# Substitutions in a nanobody against a putative pre-16S rRNA nuclease

The target is a putative pre-16S rRNA nuclease from Candidatus Kinetoplastibacterium. The site is a helical face and a neighbouring strand, offering a mix of aromatic, aliphatic and acidic side chains. All structures and outcomes here come from computation, not experiment.

Target sequence: MLQEVLLSFDYGTKKIGVGIGNTFSFIAKPLEIIFCKNNDFFARIGFLIKYWDVRMVIVGHSLDLDRKEQEITGLIYHFADQLIRRFGVKVEFVDESYSSIEAQQIVKNGNDDAIAAAIILQRYLDDLYFHGDFN

Starting nanobody: QVQLQESGGGLVQPGGSLRLSCAASGSVSSSDPRGWYRQAPGKQREPVAISAGDGNTWYAEPVKGRFTISRDNAQNKVYLQMNSLKPEDTAVYYCWLFKTRPVESSWGQGTQVTVSS

Numbering runs sequentially along each chain, not by an antibody scheme. At the outset, the nanobody's CDR2 lies against target Q70, E71, T73, G74 and L75, and its CDR3 covers target Y77, D81, I84 and F93. Framework residues Y37 and P47 meet target H78. Each variant is built on and compared with the template, the best design so far.

## 1. F98R

F98R is predicted to be strongly deleterious. In CDR3, F98 packs against target Y77, D81, I84 and F93, whereas the arginine variant has no reliable binding pose. Although an acid is nearby, this patch is mostly nonpolar and probably suits a flat ring better than a flexible, charged chain.

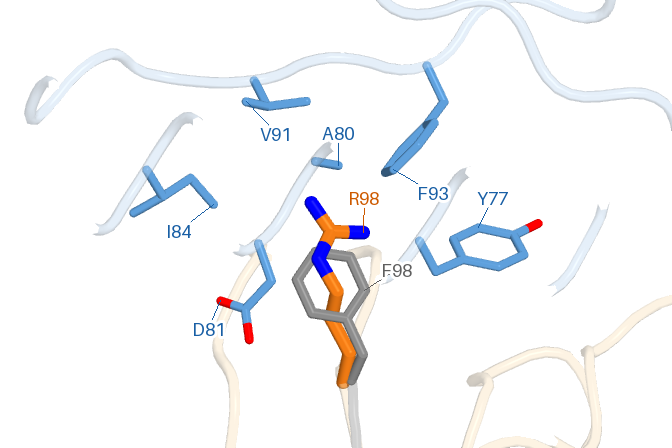
F98R superimposed on the template's pose, with the old side chain gray, the new one orange, and target residues including Y77, D81, I84 and F93 blue. Dashes in these pictures mark polar contacts in a single prediction; the description keeps to bonds found in a majority of the models.

## 2. N56W/T57Y

The CDR2 pair N56W/T57Y is predicted to be deleterious. N56 rests on target Q70, while tryptophan lies against target L63, D64 and T73 instead. Position 57 stays peripheral, grazing target E71 before and Q70 after. Binder A52 and V103 also gain packing, so the contacts offer no clear reason for the decline.

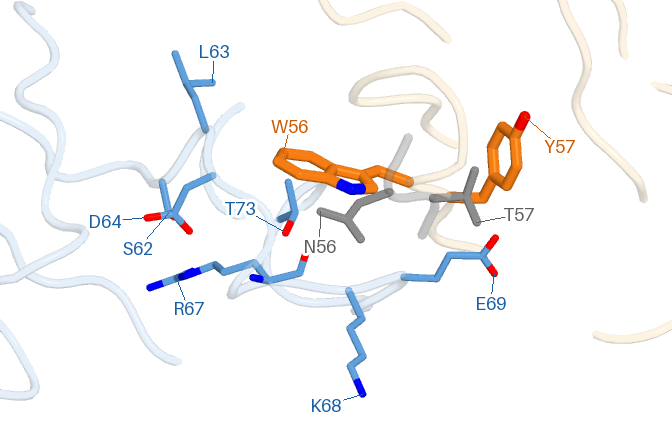
N56W/T57Y near target L63, D64 and T73.

## 3. P33S

P33S, in CDR1, is predicted to be beneficial and becomes the template. Both proline and serine touch target Y77, so the differences lie elsewhere. Binder D54 now packs against and hydrogen-bonds to target T73, and V103 reaches target V91, although F98 loses target I84. Removing proline's backbone constraint may let the surrounding loops settle better.

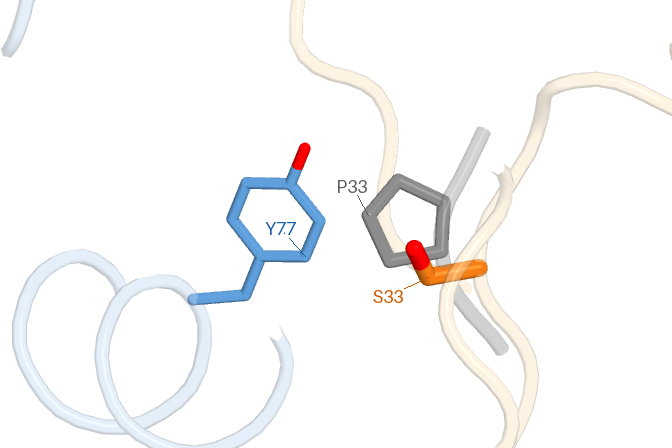
P33S beside target Y77.

## 4. I50L/F98T

Together, I50L/F98T are predicted to be strongly deleterious, and no dependable pose emerges. In the template, I50 of CDR2 lies over target G74, and F98 covers target Y77, D81 and F93. Leucine branches differently from isoleucine, and threonine is much smaller than phenylalanine, so either could spoil the fit.

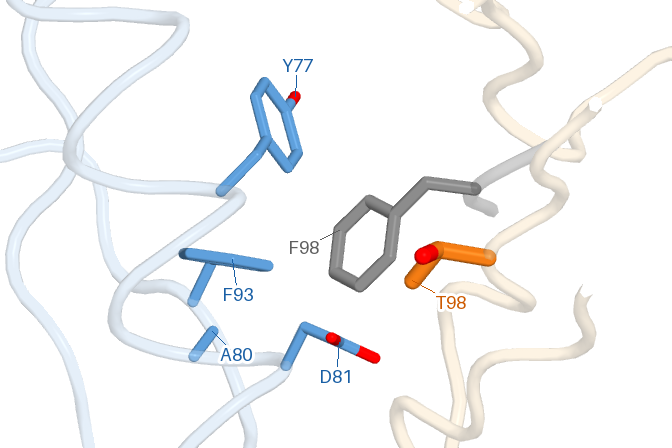
F98T with target Y77, A80, D81 and F93.

## 5. S33F

S33F is predicted to be strongly deleterious. Serine sits against target Y77, but with phenylalanine the complex cannot be modelled with confidence. Aromatic rings often pair well, yet binder W96, F98 and T100 already surround this tyrosine. Since proline and serine both fit, position 33 probably has room only for something compact.

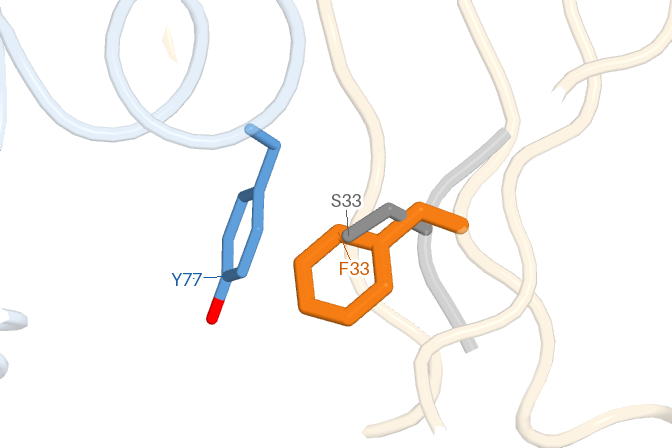
S33F next to target Y77.

## 6. A52N/S105K

For A52N/S105K, the effect is predicted to be strongly deleterious, with no credible pose. The template's A52, in CDR2, touches target T73, and S105, in CDR3, hydrogen-bonds to target D81. Lysine complements aspartate in charge but may be too long to replace a short hydroxyl contact. Asparagine could equally crowd the helix.

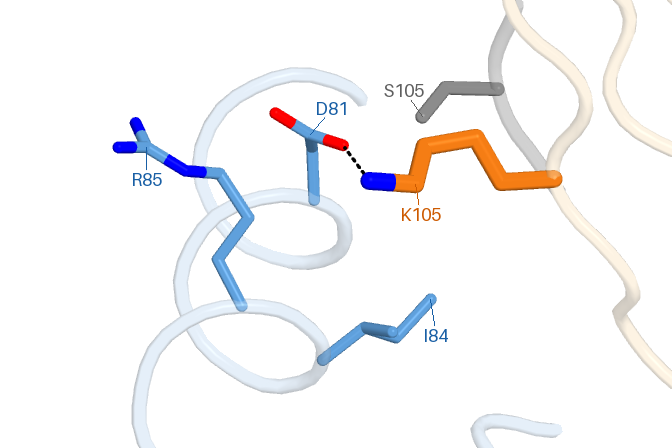
S105K near target D81, I84 and R85.

## 7. F98M

F98M is predicted to be deleterious. Methionine keeps target Y77 and F93 but loses D81, and the nanobody shifts. Binder I50 and W58 find new contacts, while S33 leaves target Y77, A52 leaves target T73, and D54 loses its hydrogen bond. Hydrophobicity alone seems insufficient at 98, where the rigid ring may help set the whole pose.

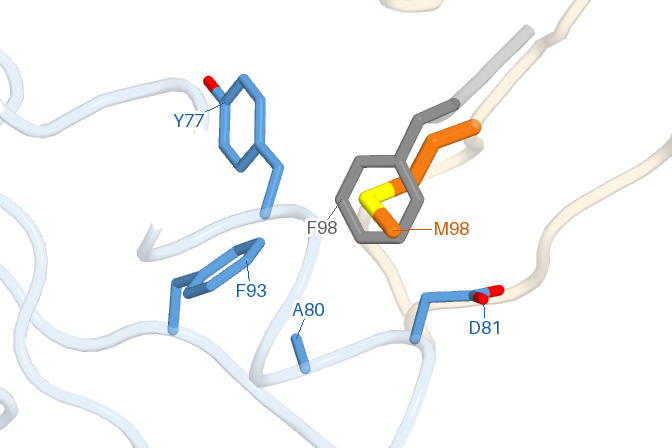
F98M among target Y77, A80, D81 and F93.

## 8. N56R/S105A

The combination N56R/S105A is predicted to be strongly deleterious, leaving the binding mode unresolved. In the template, N56 hydrogen-bonds to the backbone of target Q70, and S105 to target D81. Alanine cannot make the latter bond, and arginine may be too long for the former. Their separate costs are unknown.

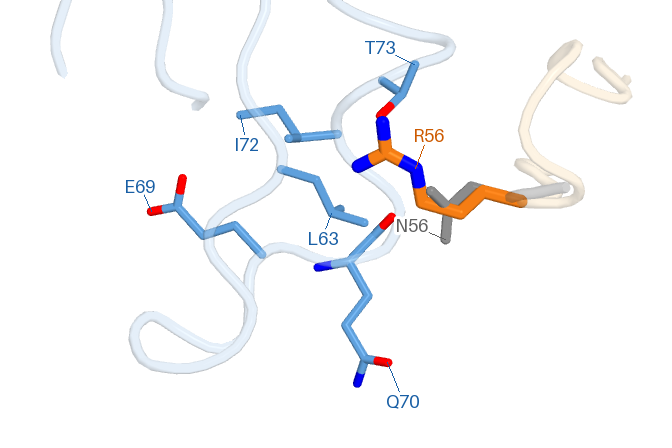
N56R superimposed on the template's pose, near target L63, Q70 and T73.

## 9. D54H/S105H

D54H/S105H is predicted to be strongly deleterious and yields no trustworthy pose. Beforehand, D54 in CDR2 packs on and hydrogen-bonds to target T73, while S105 bonds to target D81. Histidine can form hydrogen bonds too, but its ring may be too bulky at either position.

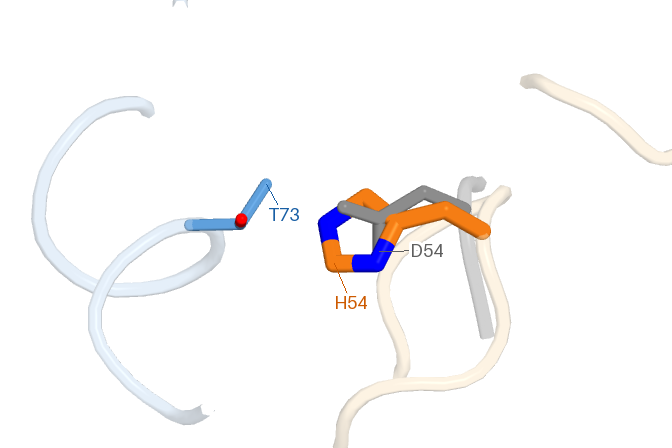
D54H superimposed on the template's pose, beside target T73.

## 10. F98L/S105N

Within CDR3, F98L/S105N is predicted to be strongly deleterious, and the nanobody can no longer be placed reliably. Both original residues contact target D81, with F98 also covering target Y77 and F93. Leucine stays nonpolar and asparagine stays polar, which suggests that shape matters in at least one of these spots.

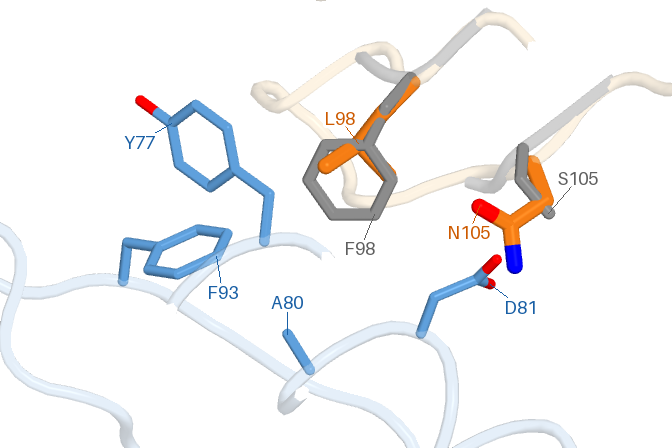
F98L/S105N superimposed on the template's pose, with target Y77, A80, D81 and F93.

## 11. D54N/W58Y

D54N/W58Y, both in CDR2, is predicted to be beneficial and joins P33S in the template. Asparagine retains aspartate's packing and hydrogen bond with target T73 and adds contact with target L63. Tyrosine touches target E71 and L75, where the template's tryptophan reaches only L75. Binder N56 gains a hydrogen bond to target T73, and framework K64 forms a salt bridge with target E71. Shedding negative charge near an acidic stretch may help, as may the smaller ring, but neither substitution is tested alone.

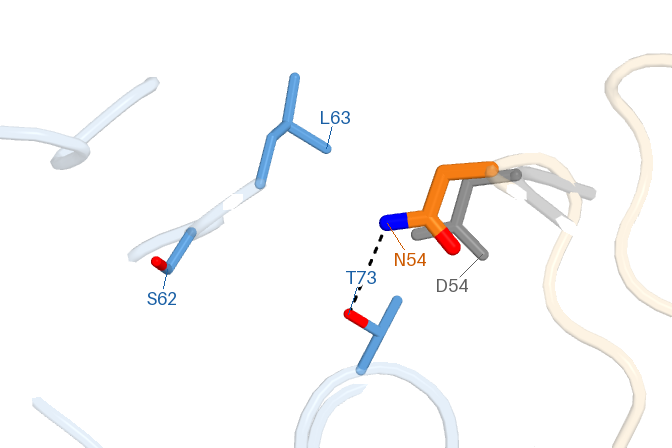
D54N near target S62, L63 and T73.

## 12. W96N/T100Y

The CDR3 substitutions W96N/T100Y are predicted to be strongly deleterious, giving no convincing pose. W96 does two jobs, packing on target Y77 and hydrogen-bonding to target D81, while T100 touches target Y77 and F93. Asparagine gives up a broad packing surface, and tyrosine may overfill the space at 100. Either could account for the result.

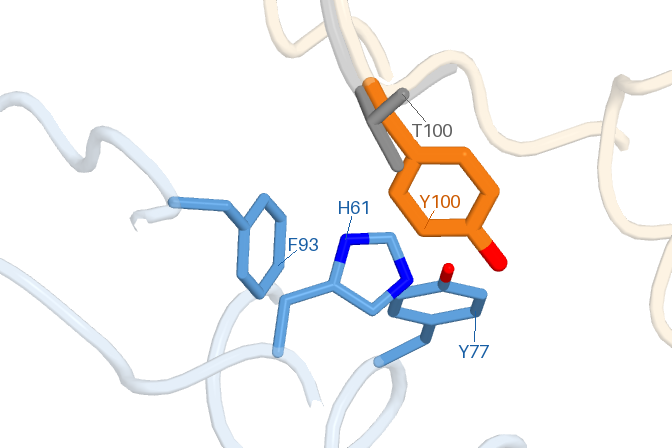
T100Y superimposed on the template's pose, with target H61, Y77 and F93.

## 13. Y58H

Y58H is predicted to be deleterious. Like tyrosine, histidine packs on target E71 and L75, and it even adds a hydrogen bond to E71. However, the salt bridge from binder K64 to that glutamate disappears. The new bond may be a poor trade, and the smaller, more polar ring may cover the leucine less well.

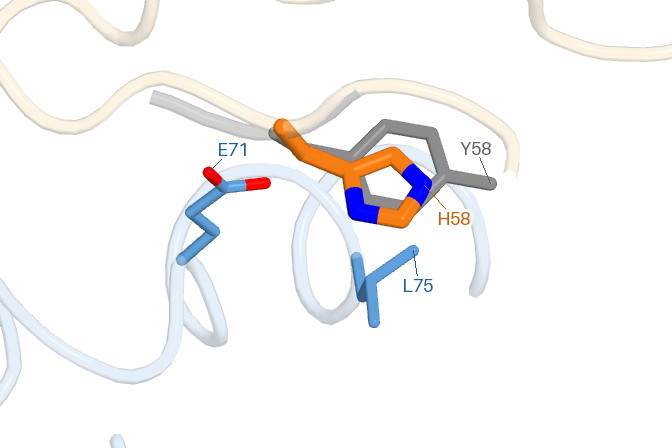
Y58H against target E71 and L75.

## 14. N56S/F98L

As a pair, N56S/F98L is predicted to be deleterious. Serine keeps asparagine's contact with target Q70 but drops the packing and hydrogen bond with T73. Leucine holds target Y77 and D81 but misses F93. Binder N54 gains a bond to the backbone of target S62, yet S33 and W96 lose target Y77 and A52 loses target T73. The thinner packing plausibly outweighs that gain.

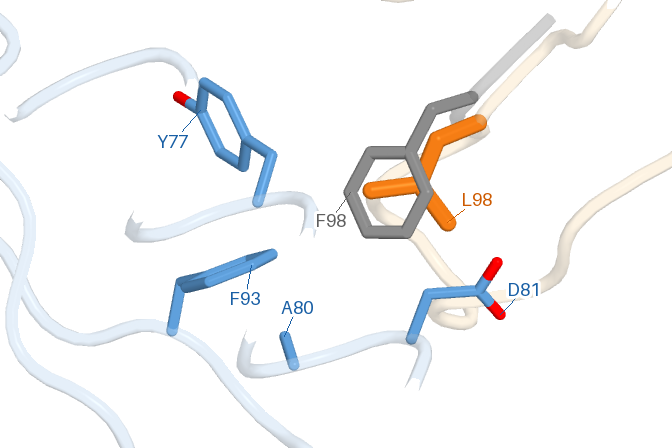
F98L with target Y77, A80, D81 and F93.

## 15. N56S/V103A

N56S/V103A is predicted to be beneficial and is carried into the template. Serine gives up asparagine's contacts with target T73, but stays against Q70 and hydrogen-bonds to its backbone. Binder N54 again bonds to the backbone of target S62. In CDR3, alanine keeps valine's contact with target V91 while losing F93.

Smaller side chains may let the loops seat better, though the credit cannot be divided. Because variant 14 shares N56S, the comparison points to F98L as the likely liability there.

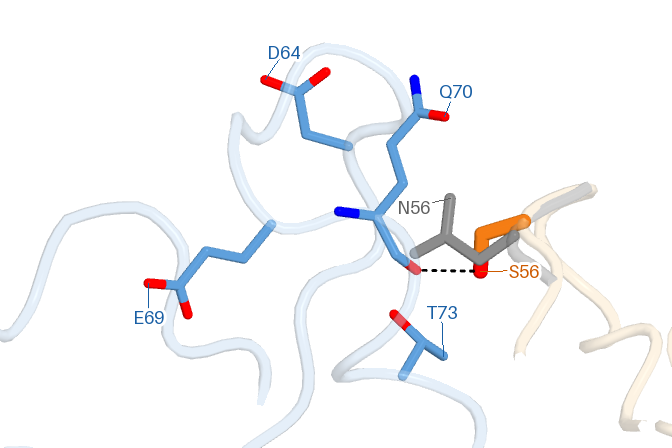
N56S near target D64, E69, Q70 and T73.

## 16. Y58F

Y58F is predicted to be neutral, so the template keeps tyrosine. Phenylalanine still packs on target L75 but no longer touches E71. The hydroxyl therefore seems dispensable, with the six-membered ring against the leucine doing most of the work.

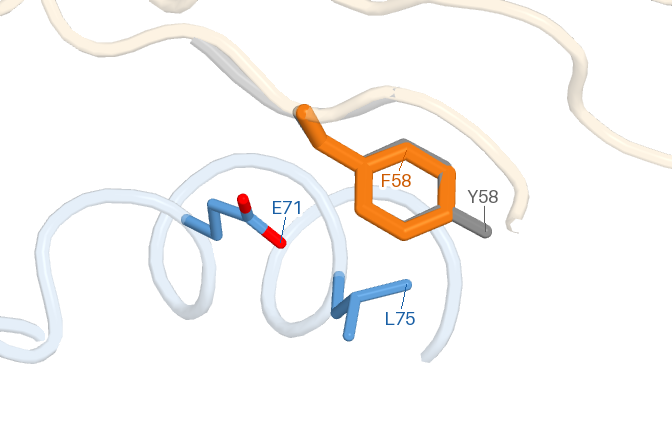
Y58F beside target E71 and L75.

## What this target wants from a binder

The best design carries P33S/D54N/N56S/W58Y/V103A. It is predicted to bind far better than the starting nanobody, with a confidently modelled interface.

Final nanobody: QVQLQESGGGLVQPGGSLRLSCAASGSVSSSDSRGWYRQAPGKQREPVAISAGNGSTYYAEPVKGRFTISRDNAQNKVYLQMNSLKPEDTAVYYCWLFKTRPAESSWGQGTQVTVSS

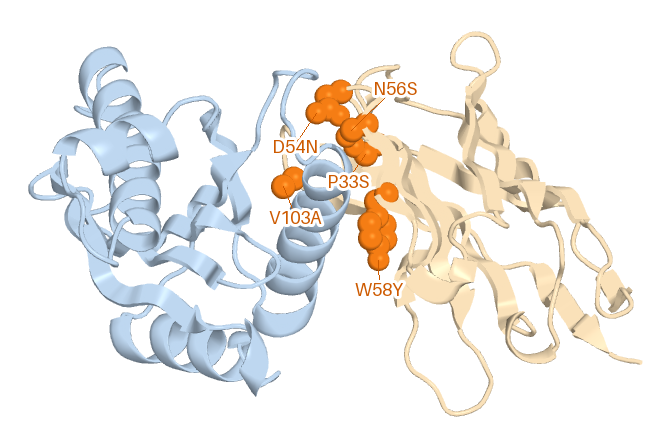
The final complex, with the target pale blue, the binder pale orange, and side chains that differ from the start as orange spheres.

The predictions favor an aromatic core in CDR3, with F98 against target Y77, D81 and F93, and W96 against Y77 and D81. Arginine and methionine at 98 each fare worse, as do all pairs with leucine or threonine there. Binder S105 adds a short hydrogen bond to target D81. Every variant replacing it loses a reliable pose, although each carries a second substitution, as does the one replacing W96.

Around this core, the predictions favor compact residues: serine at 33, and, on evidence from paired substitutions, alanine at 52 and 103 and threonine at 100. In CDR2 they favor modest, neutral hydrogen-bonding side chains, with N54 meeting target T73 and the S62 backbone, and S56 the Q70 backbone. Position 58 suits tyrosine or phenylalanine against target L75, more than histidine.

Framework contacts from Y37 and P47 to target H78, and from K64 to target E71, complete the interface but are never substituted. Also untested is binder R45, which sits near the like charge of target R85. Overall, the predictions argue against disturbing the aromatic core, or adding bulk or long charged side chains where small residues already fit.